# Changing a nanobody against a Clostridium kluyveri cysteine synthase

The target is a predicted cysteine synthase from Clostridium kluyveri, possibly a single domain of it.

Target sequence: MIEDVEEKGLINKDTVIIEPISGNTGIGLAFVAAAKRYHIIITMPESMSDERKKPLKALNVELILTPAKDGMKGAIRRAEELSFQIENSFQPQQ

Starting nanobody, numbered sequentially along the chain: QVQLVESGGGLVQAGGSLRLSCAASGFTFTVWRMEWYRQAPGKEREGVAADIWDGHGTRYADSVKGRFTISRDNAKNTVYLQMNSLKPEDTAVYYCNVLLRLERRVYELYWGQGTQVTVSA

Folding the sequences together gives this model.
């Protein structure tokens, strides 16, 4: 995924990758982005388990915890809001 | 308990001005970022102004550039939104939010309750 968007010129070294996390796919993306030294922001509900948070904290990514009452939809909405605020950003699921 | 208290909303005629305040309290964490959003009836919530904490900038929605100014008093953990040349299209509930830094690279988002701004023709 990351390599494909790089080859298509959709991202560059200054692009901020923004991903709402809902499962193991998001952790894998964070791992690849961190290994390639991209700036990555992960959004997730603050109510998610420590088992999902710990790998992300270890990967030196930015983690934004969204209100539990808003669920996963809240994390997705926050990712969209950040993409609007950060001009050179990319959401892999768009 | 984290609390965000918006104030300064109200009814104003087109061309008028309002100054919104949002005071954040109830925590010992560092305030990382504060933002203003608004939601008009039947519309999705939209970003109005953000203070970007990479040290260098603010961002505004195109519809408010040149009319609205975000500013902040770090000693009071308070953000302001100066709204000038108000238009009926600015009618909405205005919300502030805060990102609190829990630890390095980990932030938690909190929202205020909102304050109504109504701009009459």
């Amino acid at each position: 995924m990351i390599e494909d968007v790089e080859e298509k010129g959709l991202i560059n070294k200054d692009t901020v990758i923004i991903e709402p996390i809902s499962g193991n796919t998001g952790i894998g993306l964070a791992f690849v982005a961190a290994a390639k030294r991209y700036h990555i922001i992960i959004t997730m509900p603050e109510s998610m388990s420590d088992e999902r948070k710990k790998p992300l904290k270890a990967l030196n990514v930015e983690l934004i915890l969204t209100p539990a009452k808003d669920g996963m939809k809240g994390a997705i909405r926050r990712a969209e809001e950040l993409s609007f605020q950060i001009e050179n950003s990319f959401q892999p699921q768009q | 308990q984290v609390q965000l208290v918006e104030s300064g909303g109200g009814l104003v005629q087109a061309g008028g001005s309002l100054r919104l305040s949002c005071a954040a309290s109830g925590f010992t964490f560092t305030v990382w970022r504060m933002e203003w959003y608004r939601q008009a009836p039947g519309k999705e919530r939209e970003g109005v102004a953000a203070d970007i904490w990479d040290g260098h900038g603010t961002r505004y929605a195109d519809s408010v550039k040149g009319r609205f100014t975000i500013s902040r008093d770090n000693a009071k953990n308070t953000v302001y939104l100066q709204m000038n040349s108000l238009k009926p299209e600015d009618t909405a509930v205005y919300y502030c939010n805060v990102l609190l830094r829990l630890e390095r690279r980990v932030y938690e988002l909190y929202w205020g309750q909102g304050t109504q701004v109504t701009v009459s023709a």

Every structure and outcome here is computed, with no laboratory measurement behind it.

## Round 1: L99->E and R105->K

Is there any binding benefit from L99->E with R105->K?

Prediction: None. The pair is a large liability, and the starting design remains the current lead.

Both positions lie in the binder's CDR3 loop. L99 grazes target I64 and R78, while R105 hydrogen-bonds to target N60, rests against N60, V61 and E62, and pairs its backbone with L63. The variant cannot be placed reliably. Burying glutamate beside I64 could be costly, but neither change is tested alone.

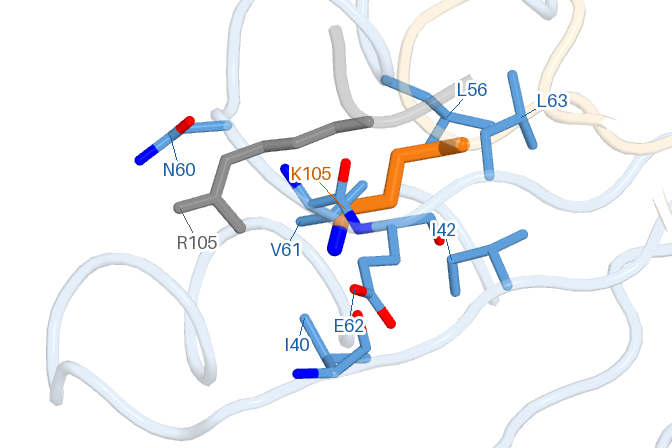
R105->K near target N60, V61 and E62, laid onto the earlier pose, with the old side chain gray, the new one orange and target residues blue. These views use one predicted model apiece and draw its polar contacts as dashes; the text counts only contacts that most of the models share.

## Round 2: R104->S and R105->G

Does the R104->S, R105->G variant enhance binding?

Prediction: No, it sharply reduces binding.

Binder R104 only brushes target N60, whereas R105 has the broader contacts just described. Again no dependable pose emerges. Glycine's flexibility might loosen this part of CDR3, though the pair also removes two positive charges near target E62.

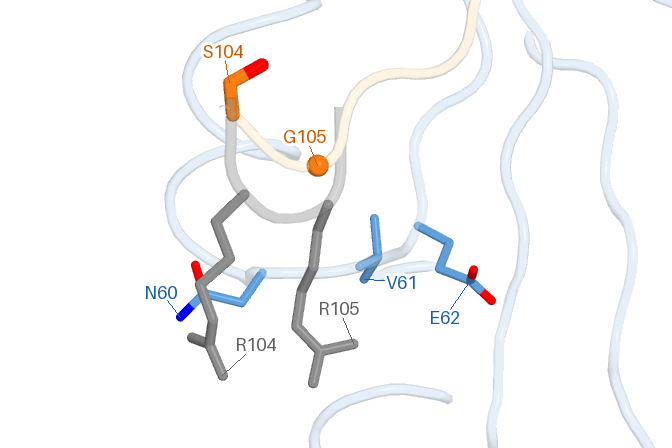
R104->S and R105->G beside target N60, V61 and E62.

## Round 3: V106->W and Y107->I

Do V106->W and Y107->I improve complementarity at the interface?

Prediction: No, binding worsens greatly.

In CDR3, V106 sits against target K57, L63 and L65. Y107 touches target E62 and forms backbone hydrogen bonds with L63 and L65, like an added beta strand. These contacts survive, W106 reaches target K53, I107 reaches I64, and binder R101 gains a salt bridge to E62. However, binder L109 leaves target T66 and P67, suggesting that the loop sits less well despite its new contacts.

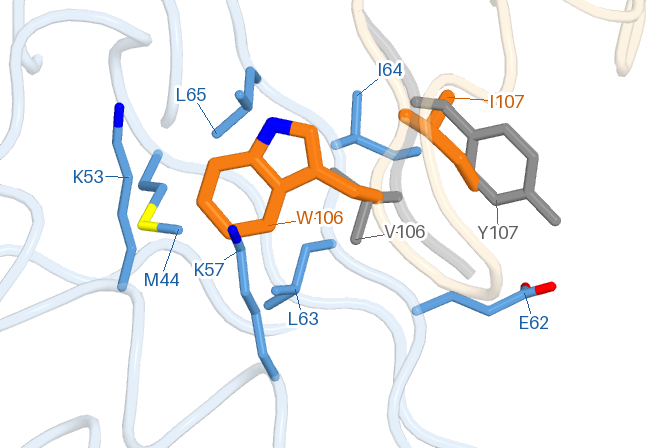
V106->W and Y107->I among target K53, K57, E62, L63, I64 and L65.

## Round 4: R105->K and Y107->E

Does the R105->K, Y107->E variant gain or lose affinity against the current lead?

Prediction: It loses a great deal of affinity.

Binder E107 keeps its backbone bonds but brings a negative charge close to target E62, a plausible source of repulsion. K105 gives up the N60 hydrogen bond and the E62 contact. The pose shifts, and binder V106 separates from target L63.

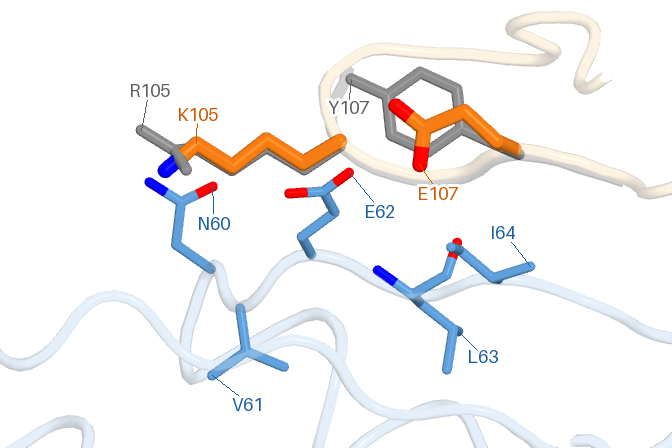
R105->K and Y107->E along target N60 through I64.

## Round 5: A50->I and E108->Y

What's the binding verdict on A50->I with E108->Y?

Prediction: Indifferent, with no real change, so neither is kept.

In CDR3, E108 touches target L65 but lies near the like-charged E46. Tyrosine keeps the L65 contact and hydrogen-bonds to E46. In CDR2, I50 reaches target Q85, where alanine had no stable partner. These gains may be offset as binder Y107 loses target E62 and L109 loses P67.

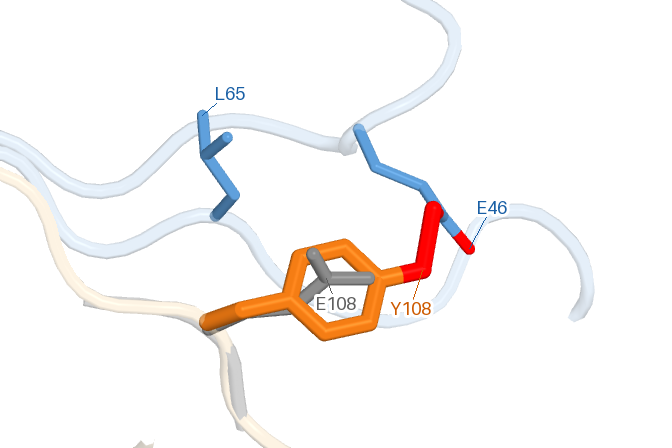
E108->Y beside target E46 and L65.

## Round 6: F29->Q and E108->Q

Is the F29->Q, E108->Q variant the better binder here?

Prediction: Yes, it is better, and it becomes the current lead with both changes.

Glutamine is about glutamate's size but uncharged, so binder Q108 can hydrogen-bond to target E46 while staying against L65. Binder R105 loses its hydrogen bond to target N60. Position 29, in CDR1, has no lasting target contact before or after. Relief of repulsion at 108 is therefore a plausible explanation, though Q29 may contribute indirectly.

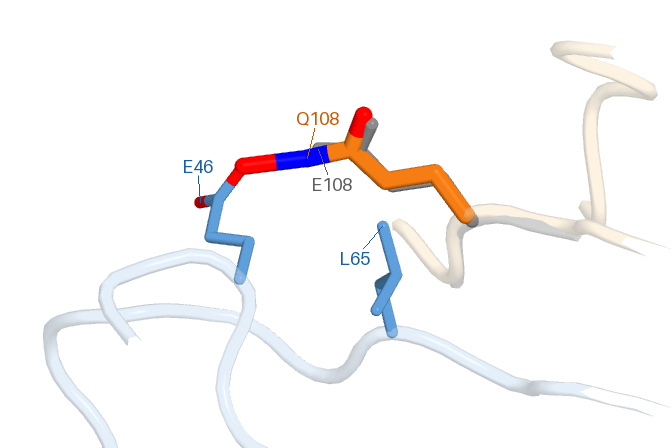
E108->Q beside target E46 and L65.

## Round 7: T30->E and Q108->V

Does T30->E with Q108->V bring any binding benefit?

Prediction: No benefit and no harm, so the current lead stays.

Binder V108 retains target L65 but gives up E46, including the hydrogen bond. Position 30, in CDR1, holds no steady contact as either residue. The bond to E46 thus seems dispensable, perhaps mattering less than the absence of a like charge.

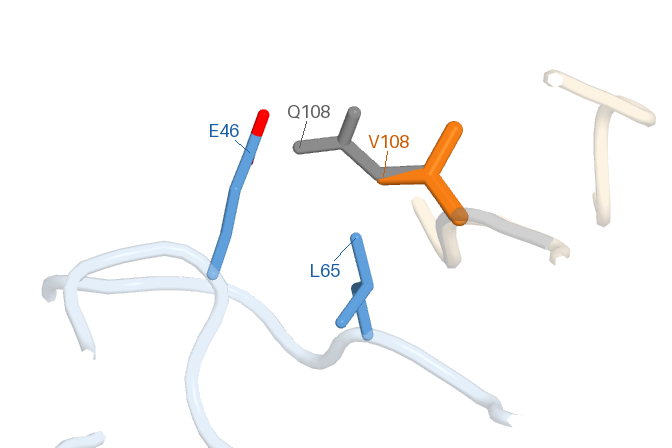
Q108->V with target E46 and L65.

## Round 8: L99->I and Q108->F

Does the L99->I, Q108->F variant enhance binding?

Prediction: No, it reduces binding.

In the current lead, binder L99 rests against target I64. Isoleucine loses this contact and only skims R78. F108 cannot hydrogen-bond to target E46, but spreads across E46, L65, T66 and P67, while binder L109 loses T66 and P67. The ring may displace its neighbor, though the lost I64 contact could also be responsible.

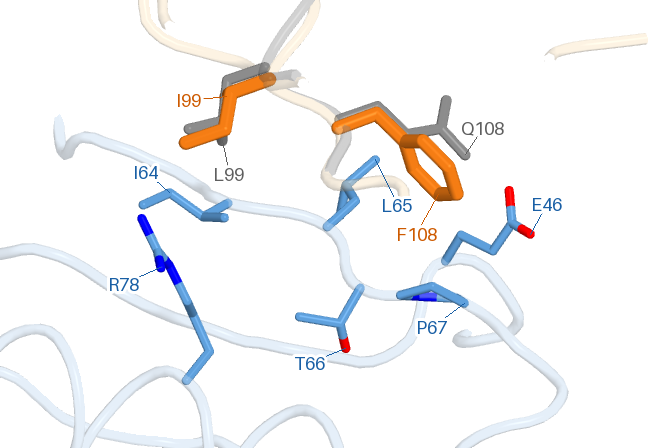
L99->I and Q108->F among target E46, I64, L65, T66, P67 and R78.

## Round 9: Y107->G and L109->Y

Do Y107->G and L109->Y improve the fit to the target?

Prediction: No, binding becomes much weaker.

In CDR3, L109 bonds to the backbone of target L65 and nestles against T66, P67 and R78. Y109 touches I64 and hydrogen-bonds to R78, but loses the L65, T66 and P67 contacts. G107 keeps its backbone bonds with no side chain to meet target E62, and binder R59 loses its bond to the Q85 backbone. The strand pairing probably suffers from both changes.

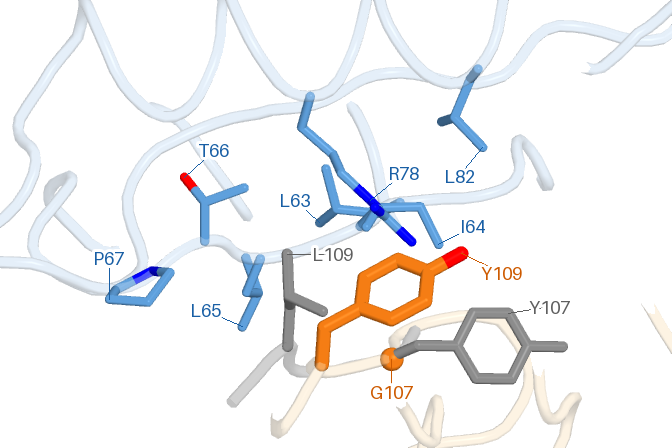
Y107->G and L109->Y near target L63 through P67, R78 and L82.

## Round 10: G47->N and Y107->P

Is affinity gained or lost with G47->N and Y107->P?

Prediction: Much of it is lost.

The variant has no trustworthy pose. Proline lacks a backbone NH, so it cannot reproduce binder Y107's full pairing with target L63 and L65. That is a likely cause, although the effect of enlarging framework G47, which just grazes target Q85, cannot be separated out.

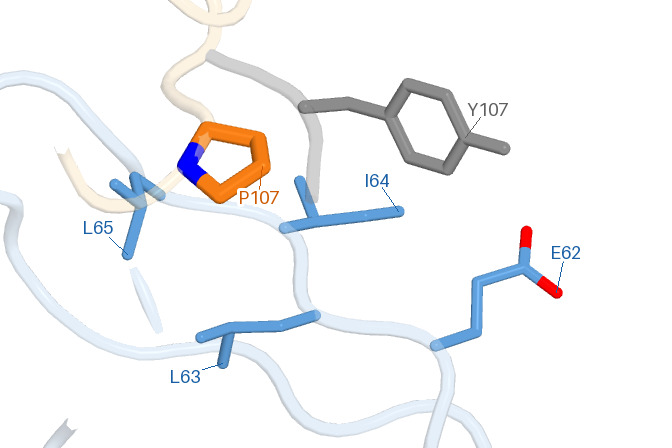
Y107->P laid onto the earlier pose, beside target E62 through L65.

## Round 11: Y107->I and L109->Y

What's the verdict on Y107->I with L109->Y?

Prediction: Unfavorable, with weaker binding.

Binder I107 preserves its backbone pairing and touches target E62 and I64. Y109 meets target I64, T66 and R78, but again loses P67 and the L65 backbone bond. Elsewhere, binder W32 gains target I41 and I64, and R33 gains a bond to the Q85 backbone, while Y37 and R59 lose their Q85 bonds. The loss is smaller than in round 9, suggesting that isoleucine serves better than glycine at 107.

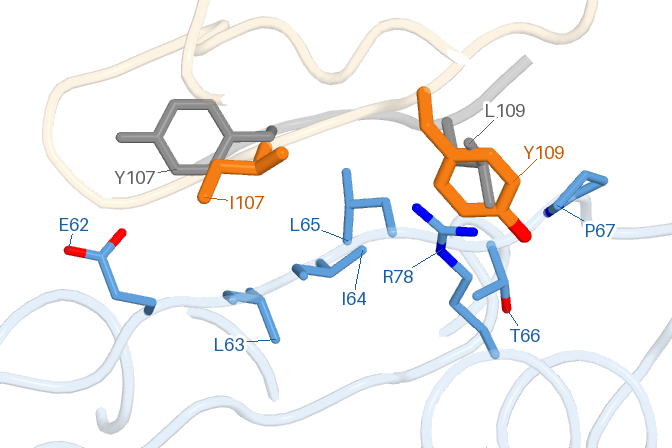
Y107->I and L109->Y along target E62 through P67 and R78.

## Round 12: V106->Y and Y107->F

Does the V106->Y, Y107->F variant make the better binder?

Prediction: No, it is worse.

Both new side chains keep their predecessors' partners, so their own contacts do not explain the drop. Elsewhere, binder E103 fits less closely against target K57, L109 loses P67, and R59 loses its Q85 backbone bond. As in round 3, a large ring at 106 may unsettle the loop, but both rounds also change 107.

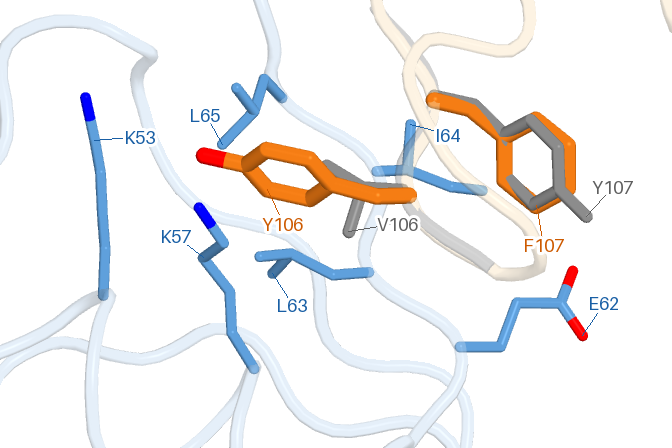
V106->Y and Y107->F near target K53, K57 and E62 through L65.

## Round 13: G47->H and R105->S

Is there a binding benefit from G47->H with R105->S?

Prediction: Neither benefit nor harm, and the pair is not kept.

Binder S105 loses contact with target N60 and V61 but preserves the backbone bond to L63. Framework H47 settles against target Q85 and may compensate. Arginine at 105 thus appears replaceable, so its removal alone may not explain rounds 1, 2 and 4.

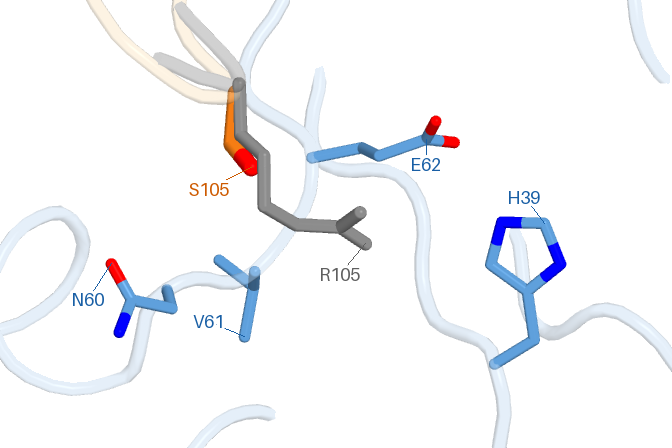
R105->S near target H39, N60, V61 and E62.

## Round 14: L102->F and L109->V

Does the L102->F, L109->V variant strengthen binding?

Prediction: No, it weakens binding severely.

In CDR3, L102 only brushes target L65, and F102 has no stable contact. V109 keeps the L65 backbone bond but loses target T66, P67 and R78, presumably because it is too short. Binder R105 regains its bond to target N60 without rescuing the design. Together with the tyrosine variants, this suggests that leucine's shape matters at 109.

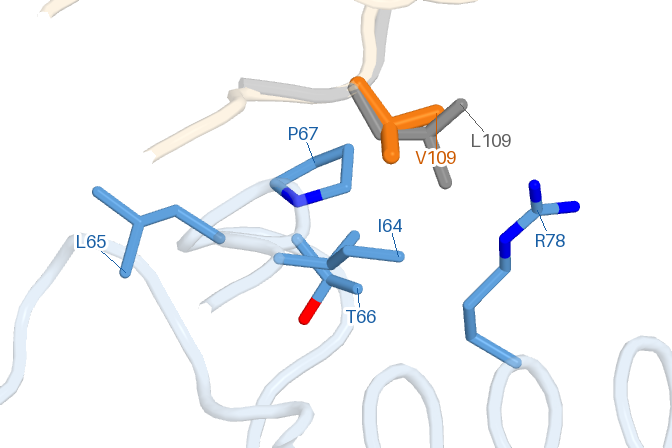
L109->V near target I64 through P67 and R78.

## Round 15: V106->E and Q108->R

Do V106->E and Q108->R improve complementarity?

Prediction: No, binding worsens.

Binder E106 forms a salt bridge with target K57 and still touches L63 and L65. R108 forms another with target E46 and stays against L65. Yet binder E103 fits less closely against K57, and L109 loses P67. Charged groups pay to shed water beside these leucines, and the salt bridges may not repay that cost.

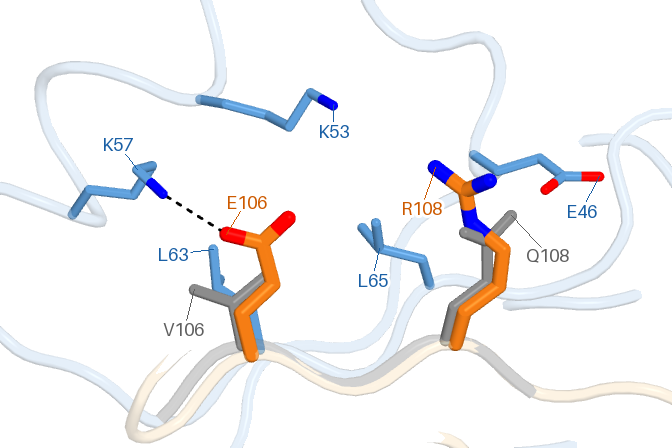
V106->E and Q108->R among target E46, K53, K57, L63 and L65.

## Round 16: W53->F and E103->Q

Does the W53->F, E103->Q variant gain or lose affinity?

Prediction: Neither. Affinity is conserved, and the current lead stays.

In CDR3, Q103 gives up glutamate's salt bridge with target K57 and only grazes it. Position 53, in CDR2, has no steady contact either way. Binder R105 regains its bond to target N60, while R59 loses its bond to the Q85 backbone. The K57 salt bridge appears to contribute little.

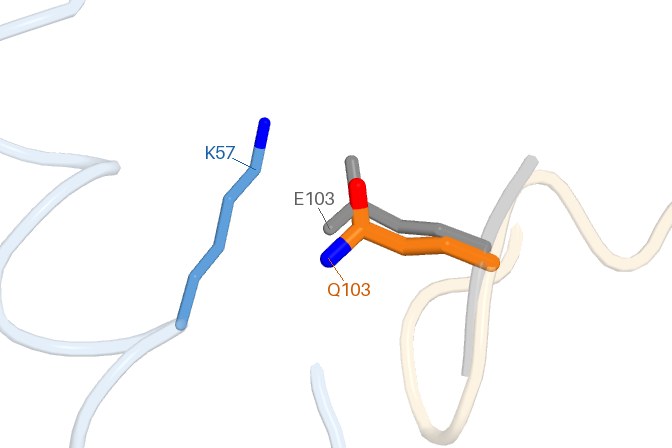
E103->Q beside target K57.

## Round 17: A50->G and Q108->M

What's the binding verdict on A50->G with Q108->M?

Prediction: Favorable, with stronger binding. Both changes enter the current lead.

Binder M108 gives up the hydrogen bond to target E46 but lies against E46, L65 and P67. Unlike F108, this flexible side chain reaches P67 without displacing L109. G50 lightly touches target Q85, and losing the methyl group may let the binder settle closer: its E35 now meets target Q85, H56 meets I86, and R59 forms a salt bridge with E87. Binder R33 also leaves the like-charged target R78. Either change could account for the gain.

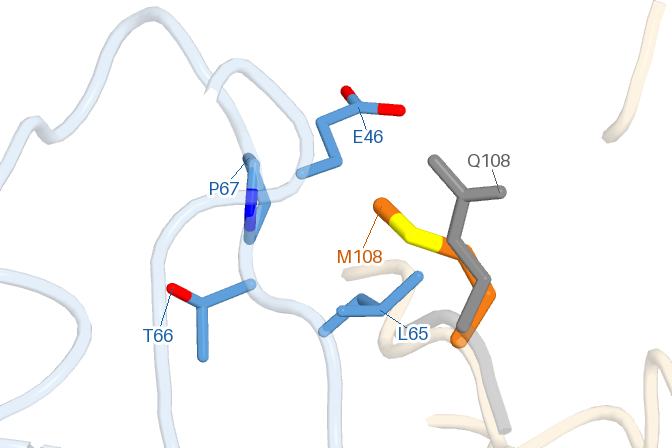
Q108->M with target E46, L65, T66 and P67.

## What the predictions favor

The best design comes from round 17 and carries F29->Q, A50->G and E108->M. It is predicted to bind far better than the start, with a confidently modelled interface.

Final sequence: QVQLVESGGGLVQAGGSLRLSCAASGFTQTVWRMEWYRQAPGKEREGVAGDIWDGHGTRYADSVKGRFTISRDNAKNTVYLQMNSLKPEDTAVYYCNVLLRLERRVYMLYWGQGTQVTVSA

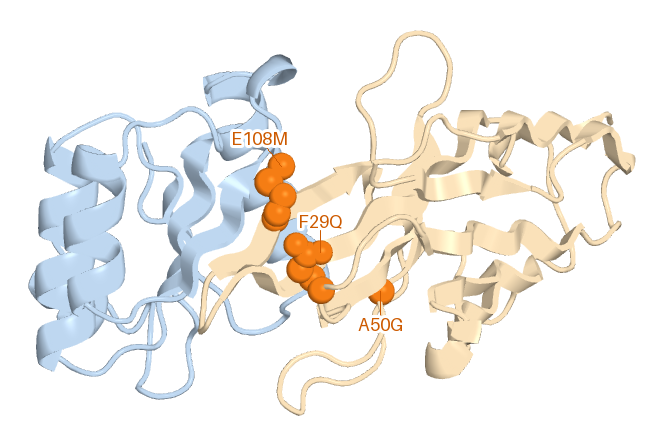
The final complex, with the target pale blue, the binder pale orange and side chains that differ from the start as orange spheres.

Because changes always come in pairs, preferences at single positions are inferences. The predictions favor a CDR3 that pairs with the target's strand, through backbone bonds from binder 105, 107 and 109 to target L63 and L65. Along it they favor compact valine at 106, tyrosine at 107, and leucine at 109 against target T66, P67 and R78, with L99 covering I64. Position 108 does best uncharged and flexible, with methionine spanning target E46, L65 and P67. Positions 103 and 105 seem more tolerant.

A second patch holds the target's helix. Binder E35 and R45 form salt bridges with target R78 and E81, and Y37 hydrogen-bonds to R78 and Q85, though these binder residues are never varied. Glycine at 50 accompanies closer contact with target Q85 through E87.

The predictions discourage proline or glycine in the paired strand, acidic side chains facing target E46 or E62, large rings at binder 106, and bulkier or shorter replacements for L109. Added contacts, even salt bridges, bring no predicted gain in the variants where L109 slips away from target P67.